Side-chain changes in a helical minibinder against a Coprococcus glycosyltransferase

The surface considered here, on the mycofactocin system glycosyltransferase from Coprococcus, consists of exposed strand residues, a neighbouring helix and the loops around them. The binder is a three-helix miniprotein of 67 residues.

Target sequence: MKIDVIIPVYRPTEKLHKVLYRLCRQTHLPEQIILLHTRDGIKLDVSVCKDRVSVTEIPILEKEFDHGRTREQGIWMSDADIVVMMTQDAVPADPFLLEKLSEVLNEHPDAVAAYARQIPDQNCGLLEKYTRVFNYPPKSQIKSQKDLPKLGIKTYFCSNVCAAYRRGVYLELGGFPHPVIFNEDLIFAAGAIQNGWKIIYKADARVIHSHEYTYRELIRRNFDQGVSQACHPEIFEKVKSEKEGIHLICTLVKKLLKERKYLQIIQLFVESGCKYLGYQMGKHYRQLPESFIMKLTMNHNYWRGRNDEDA

Starting binder sequence: SRKEAIRAFKHASVAIVLDLLRAGDDGRERYRRAEEAAEEAKKRFSPEEAAELGEQLRRIIELNLNQ

Folding the sequences together gives this model.
Amino acid sequence: MKIDVIIPVYRPTEKLHKVLYRLCRQTHLPEQIILLHTRDGIKLDVSVCKDRVSVTEIPILEKEFDHGRTREQGIWMSDADIVVMMTQDAVPADPFLLEKLSEVLNEHPDAVAAYARQIPDQNCGLLEKYTRVFNYPPKSQIKSQKDLPKLGIKTYFCSNVCAAYRRGVYLELGGFPHPVIFNEDLIFAAGAIQNGWKIIYKADARVIHSHEYTYRELIRRNFDQGVSQACHPEIFEKVKSEKEGIHLICTLVKKLLKERKYLQIIQLFVESGCKYLGYQMGKHYRQLPESFIMKLTMNHNYWRGRNDEDA
Amino acid sequence: SRKEAIRAFKHASVAIVLDLLRAGDDGRERYRRAEEAAEEAKKRFSPEEAAELGEQLRRIIELNLNQ
């Protein structure tokens, strides 16, 4: 099966070079790497892929960027059997990433997507490490509508940090929502599962990916998450996501107490408070002035594009 | 190779379309240029290749018109 890799790029760090280097040395090489480059004044160095993998750079104006529309433009640029969505900082852990994602989709023709395990960076903080381990266990899982009573919202989880999609079925299902502030992957996966398709978590397909956020960034990011959920009640009102957040906190508190990491418990409660505050304001965004929304959101283009689409 | 030629033609066509969208040309002119690119592809490529290229170009244009 042919694979194309699609990567949105904006103000990349040195990690993009590592991502490109390792993608060009996979046991299953992509046919091309499509870089959806939002203009940032940075000239991308793709020389590490020379004579190995074709690289296509598509310029995006900052005001044009949308998490769903921009990624879908990349899919329409592709003619591959499988399209792999990756973020610019999702470093392949080994040469088998694309092979493992391709194999699991080939073995399960009733699956539309397979997403990778996110391994924490060795330099990230303890809470981020534990959160990644909680969210990305070592055992693979095939998810369908039958899992909804047991897994709740996790049934629909899919992450465009690194996820392979069966291109033909993706297009038949209508693709990612747009405009979208957040959760283009989860919303697509929910629709796919509701139409009888499967979503696969492939635990042995691994990327190194972790993020440290300031408390302000936690509030702002979780504001956008709350807005996303308020815009999709057909998904999030039927399956409450707050239950998973409580389970994570309880699991982490137990682990931190056992390890006598008392300062990290304080940090956990402060971070969880920031996330909850942002989330609650986002869920009720319709009751907020636009000026306040624009201070909180991390995605200003969504609000401009949403007004254009609604008008 | 033939696949590389198809890919190069698509990338050049998309670059033209995106430049026109960013210059503020109306959607009708953008569709017309997409139709011209699709018709040119029919002269160079198999019917299946040309149809797929035409559909891909149309969808990229539609995504960028915000409709």

All structures and outcomes described below are computed predictions, and none has been tested by experiment. Each step makes several changes to the parent sequence, meaning the best design up to that point, and is compared with it.

The first step makes K3R in helix 1 of the binder, with L63V and N66G in helix 3. The starting design cannot be placed reliably on the target, so the old residues have no assignable partners. Relative to the parent sequence, predicted binding deteriorates, and the changes are dropped. The placement remains uncertain, although valine and glycine both favor helices less than the residues they replace and may loosen helix 3.

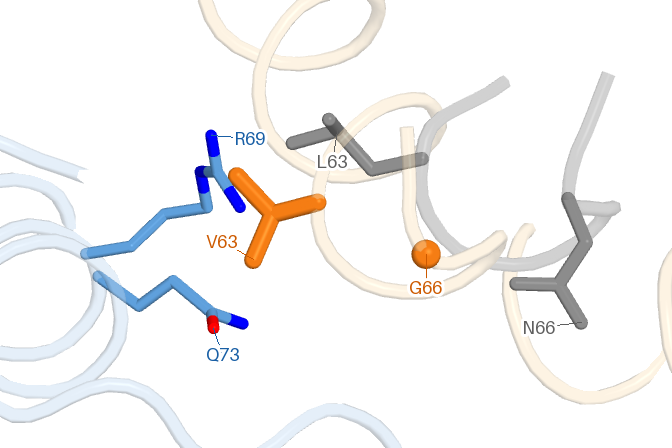
Binder changes L63V and N66G with target R69 and Q73, showing old side chains in gray, new ones in orange and target residues in blue. Here and below, any dashes link polar atoms that lie close in one sampled model; a bond that most other predictions lack is treated as absent in the text.

The second step combines R22W in helix 1 with I60N and N66H in helix 3, again without known contacts for the old residues. The prediction is a setback, and the starting design stays. Neither design has a dependable position on the target, so contacts cannot explain the difference.

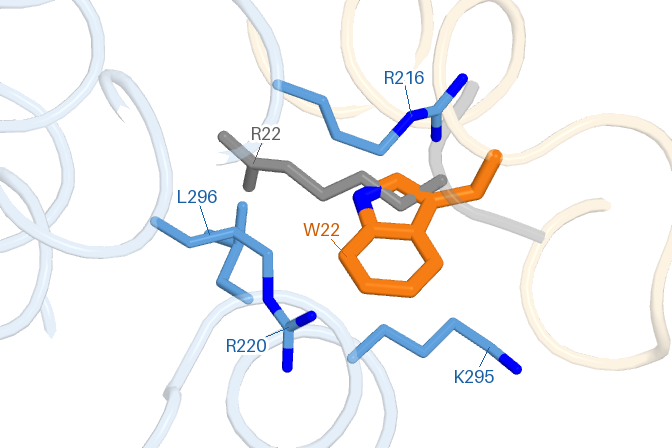
Binder change R22W with target R216, R220, K295 and L296.

The third step introduces K10Y and H11N in helix 1 and L63R in helix 3 of the same unplaced parent. These changes are predicted to destabilize the complex and are set aside. In effect they move a positive charge between helices, but the variant also lacks a settled position, and the cause is unresolved.

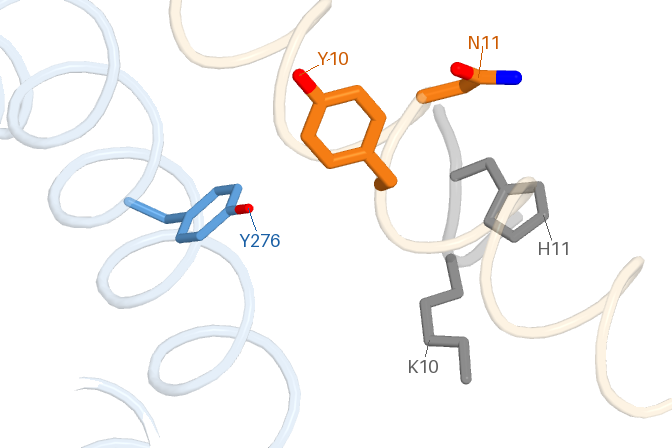
Binder changes K10Y and H11N with target Y276.

The fourth step makes I6R, H11K and A15L in helix 1 and R30A in helix 2, none of which has an established partner beforehand. Once they are introduced, the modelled interaction strengthens greatly, and this variant becomes the parent sequence. The binder now takes a defined position. Its R6 forms a salt bridge with target D79, while its K11 and L15 lie against target strand residues T56 and P59, respectively. Binder A30 makes no lasting contact. Helix 1 plausibly gains from both charge pairing and nonpolar contact, though no single change can be credited.

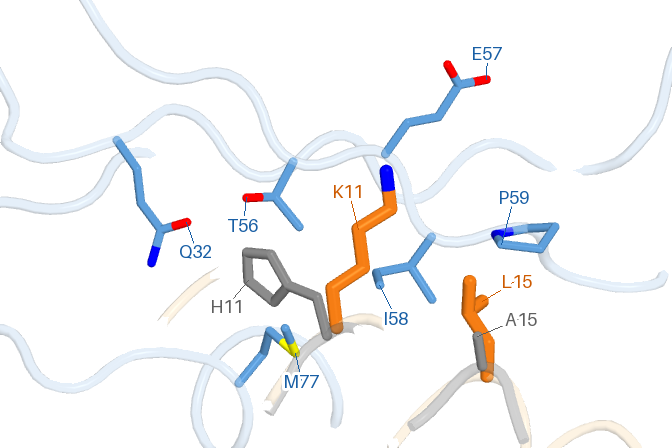
Binder changes H11K and A15L with target T56, E57, I58 and P59.

The fifth step makes L15A, I16S and A23G in helix 1. Binder L15 rests on target P59, whereas the other two residues have no consistent partner. Together the changes give an improved predicted affinity, and all are carried forward. None of the new residues holds a contact with the target, and binder R7 loses a hydrogen bond to target S54. The contacts therefore do not explain the gain, which might come from an adjustment within the binder.

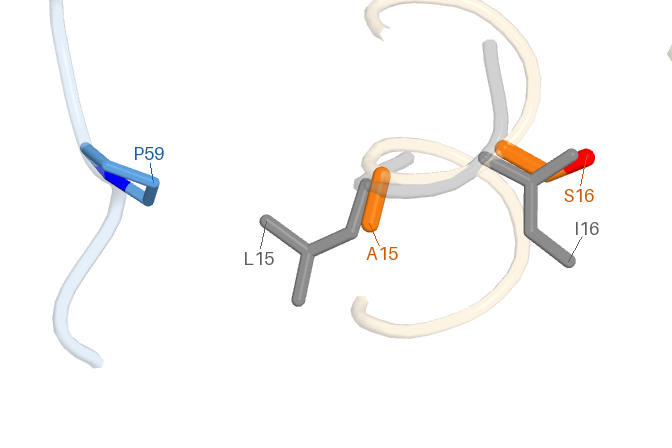
Binder changes L15A and I16S with target P59.

The sixth step tries K10F, L63H and N66Q. Binder K10 pairs with the charge of target D79, lies against M77 and hydrogen-bonds to its backbone. Binder L63 nestles among target R69, E72, Q73 and H178, and binder N66 only grazes R69. The computed verdict is much worse binding, so the parent is retained. The variant has no reliable placement. Phenylalanine cannot supply lysine's polar interactions, and histidine may fit less well than leucine against the aliphatic parts of the target side chains.

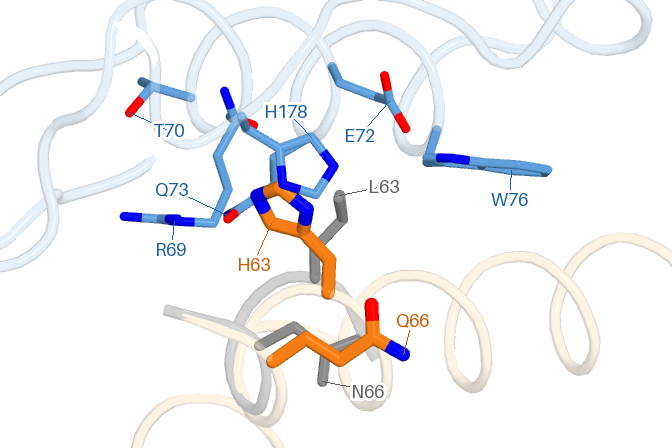
Binder changes L63H and N66Q with target R69, E72, Q73 and H178.

The seventh step repeats K10F and N66Q, now with R22D. Binder R22, near the end of helix 1, forms a salt bridge with target E64, touches L61 and donates a hydrogen bond to the P59 backbone. Predicted binding deteriorates sharply against the parent, which stays. No defined arrangement survives. Aspartate would put a negative charge near target E64, but the loss of binder K10 could matter as much.

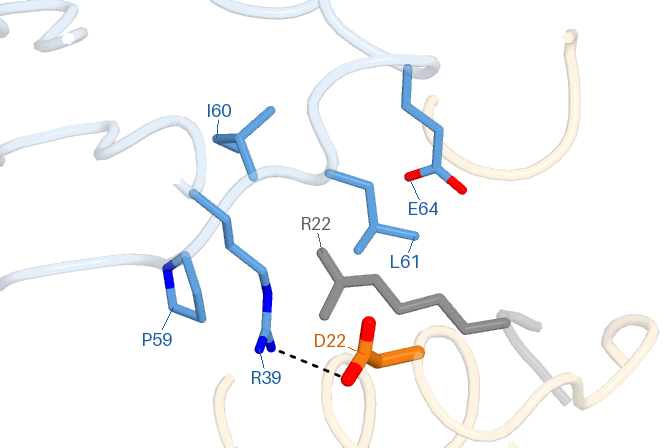
Binder change R22D with target R39, P59, L61 and E64.

The eighth step makes R7Y, K11I and I60M. Binder R7 hydrogen-bonds to the backbone of target E31 and lies along Q32, binder K11 meets target T56, and binder I60 sits against target Q73, W76 and M77. The calculation shows a large setback, and the changes are discarded. The binder's position becomes uncertain. Possible causes are the removal of long, positive side chains from helix 1 and the exchange of a compact isoleucine for a more flexible methionine.

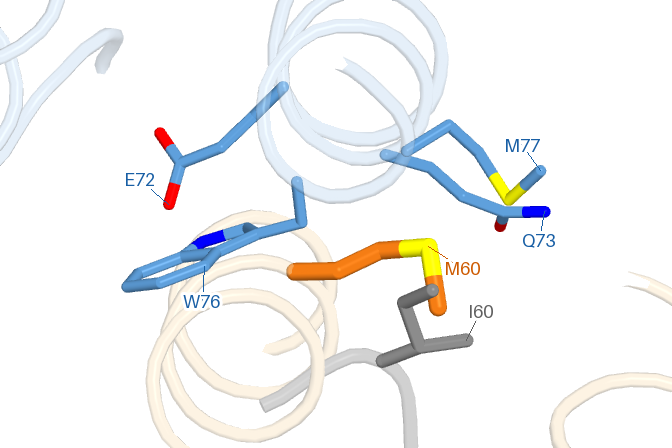
Binder change I60M with target E72, Q73, W76 and M77.

The ninth step combines R6L, V14I, R22A and Q56F. In this parent, binder R6 only brushes target D79, binder V14 touches target M77, and binder R22 pairs with target E64. Binder Q56, in helix 3, lies against target W76 and hydrogen-bonds to D79 and to the backbone of W76 and S78. The set is predicted to destabilize the complex severely and is not kept. New contacts cannot be assigned, but neither alanine nor phenylalanine has a side chain able to replace the hydrogen bonds, which probably contributes.

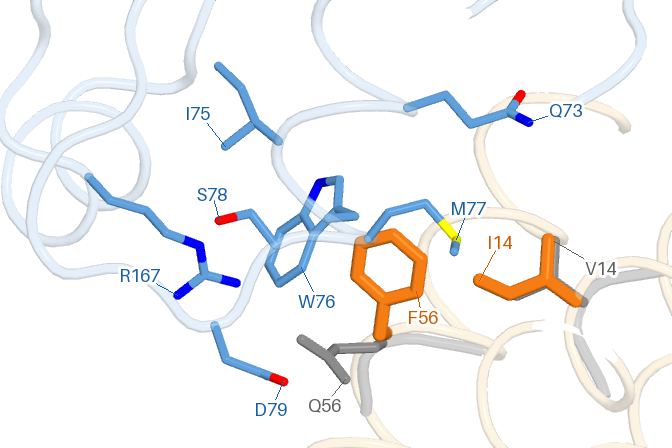
Binder changes Q56F and V14I with target W76, M77, S78 and D79.

The tenth step alters only helix 3, with Q56F at the contact with target W76, S78 and D79, and L63E beside target R69 and E72. With this pair in place, the modelled interaction weakens greatly, and the parent stands. The binder loses its defined position even though the sequence of helix 1 is untouched, suggesting that helix 3 is needed too. Glutamate might pair with target R69, but it would also face the like charge of E72.

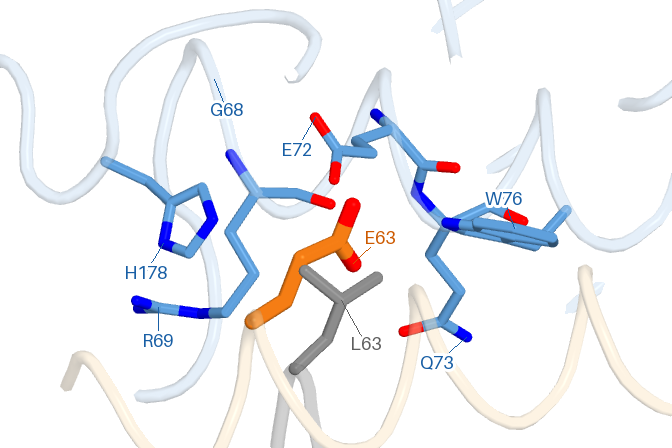
Binder change L63E with target R69, E72, Q73 and H178.

The eleventh step makes R22V, E55P and L63Q. Binder E55 has only a glancing contact with target W76, while binder R22 and L63 hold their sites around target E64 and R69. The expected affinity is badly compromised, and the variant is dropped. It cannot be positioned with confidence. Proline may distort helix 3, valine cannot form the salt bridge, and glutamine makes a nonpolar contact polar.

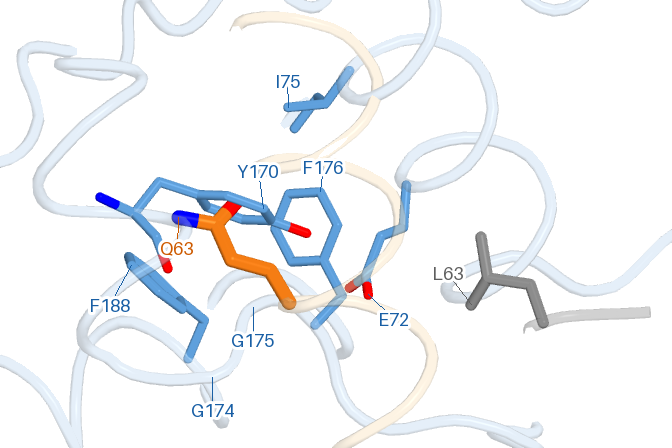
Binder change L63Q with target E72, I75, Y170 and F176.

The twelfth step brings together K10L, R22Y, Q56F and L63E, replacing the binder's partners for target D79, E64, W76 and R69, respectively. The predicted verdict is far worse binding, leaving the parent in place. No trustworthy arrangement emerges, plausibly because salt bridges, hydrogen bonds and the leucine contact are removed at once.

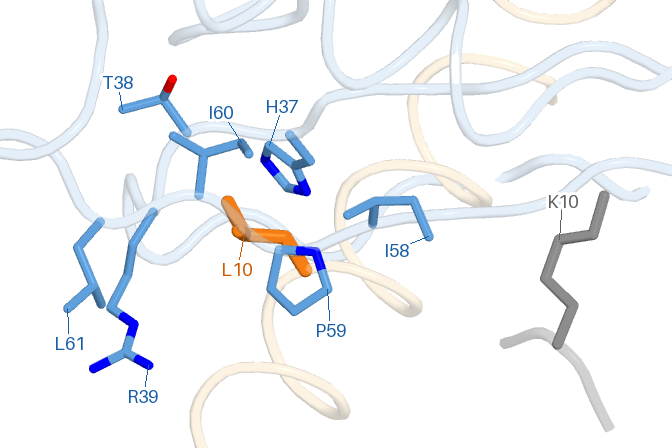
Binder change K10L with target R39, I58, P59 and L61.

The thirteenth step pairs K11G with N66D. Binder K11 lies against target T56, and binder N66 is at the very edge of contact with target R69. Computed binding falls far below that of the parent, which is kept. The variant's location is unclear. Glycine removes the side chain that meets the strand and may destabilize helix 1, although the added negative charge could also play a part.

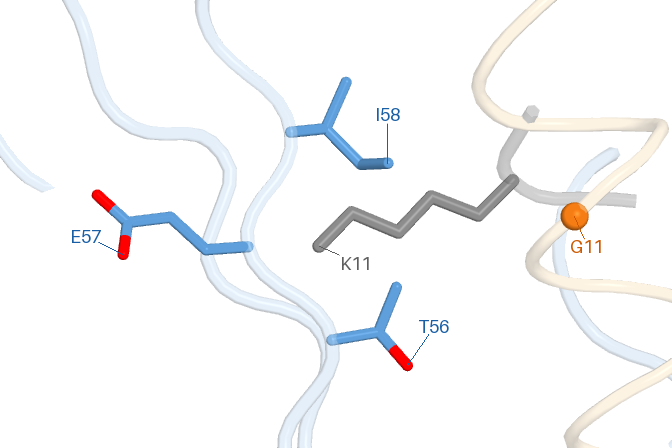
Binder change K11G with target T56, E57 and I58.

The fourteenth step makes R22V, Q56L and L63W, at positions that meet target E64, W76 and R69, respectively, among other residues. The prediction amounts to a major setback, and none of the changes is retained. The binder again has no secure placement. Added hydrophobicity apparently cannot stand in for directed polar bonds, and tryptophan may be too large for the leucine site.

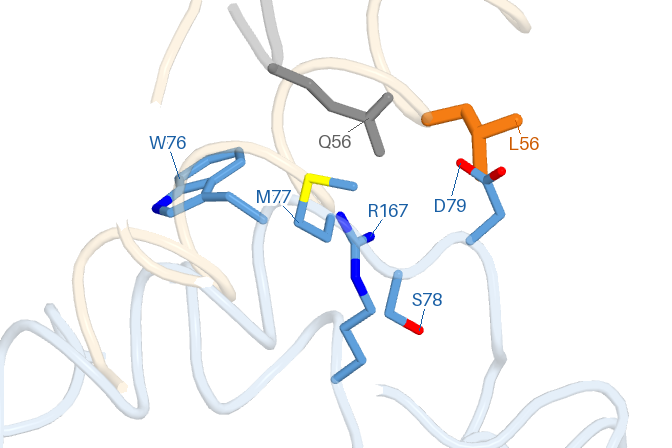
Binder change Q56L with target W76, M77, S78 and D79.

The fifteenth step makes V14I and A15L in the middle of helix 1. Binder V14 touches target M77, while binder A15 has no regular partner. The pair is predicted to stabilize the complex and enters the parent sequence. Binder I14 keeps the contact with target M77, and binder L15 reaches target P59. Binder R7 now meets target S54 and binder K11 hydrogen-bonds to the backbone of target E57, although binder K10 no longer lies against M77. The larger aliphatic side chains probably fill the space between the target's strand and helix more fully. If so, the gain in the fifth step may have come despite L15A.

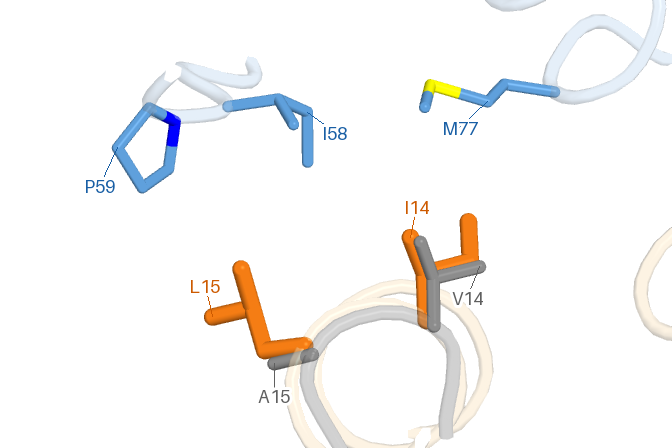
Binder changes V14I and A15L with target I58, P59 and M77.

The sixteenth step introduces K10Y, I14R and Q56Y. Binder K10 bonds to target D79 and the M77 backbone, binder I14 rests on M77, and binder Q56 bonds to target W76, S78 and D79. Once these changes are made, the modelled interaction weakens greatly, and they are rejected. The binder adopts a different orientation: its Y10 has no persistent partner, its R14 lies against target Q73, and its Y56 touches target P59 and hydrogen-bonds to that residue's backbone. The shift suggests that the original contacts around target M77 and D79 help to hold the binder in register.

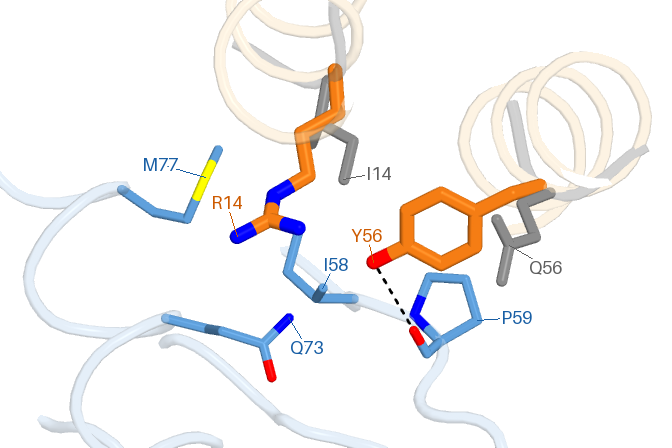
Binder changes Q56Y and I14R with target I58, P59, Q73 and M77.

The best design of the series is thus the variant from the fifteenth step. It differs from the start by I6R, H11K, V14I, A15L, I16S, A23G and R30A, and is predicted to bind far better, with a confidently modelled interface.

Final binder sequence: SRKEARRAFKKASILSVLDLLRGGDDGREAYRRAEEAAEEAKKRFSPEEAAELGEQLRRIIELNLNQ

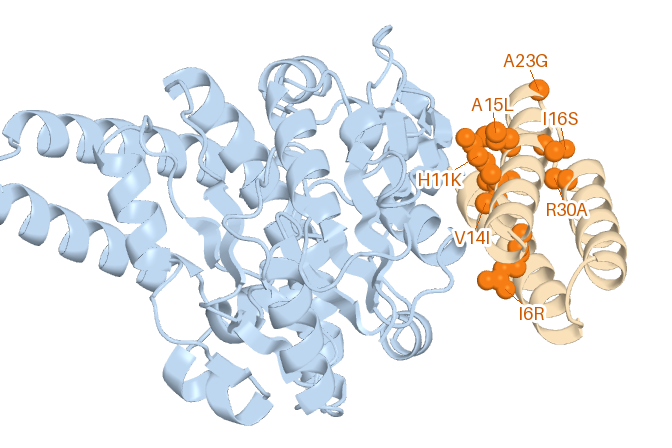
The whole final complex, with the target in pale blue, the binder in pale orange and side chains that differ from the start as orange spheres.

The predictions favor a binder that engages this surface through helices 1 and 3, although the grouped changes leave each position's importance an inference. On helix 1, they favor aliphatic residues at 14 and 15, against target M77 and P59, flanked by long, positive side chains. Binder K3, K10 and R22 form salt bridges with target E31, D79 and E64, respectively. Binder R7 lies against target Q32 and S54, and binder K11 follows the strand at target T56 and E57.

On helix 3, they favor glutamine at 56 for hydrogen bonds to target W76, S78 and D79, isoleucine at 60 against target Q73 and M77, and leucine at 63 among target R69, E72, Q73 and H178. Binder R59, N64 and Q67 extend this face to target W76, Q73 and R69, respectively. The predictions disfavor combinations that put aromatic or aliphatic residues in place of binder K10, R22 or Q56, reverse the charge at 22, add a charge at 14, replace I60 or L63, or place glycine at 11 or proline at 55 within the contacting helices.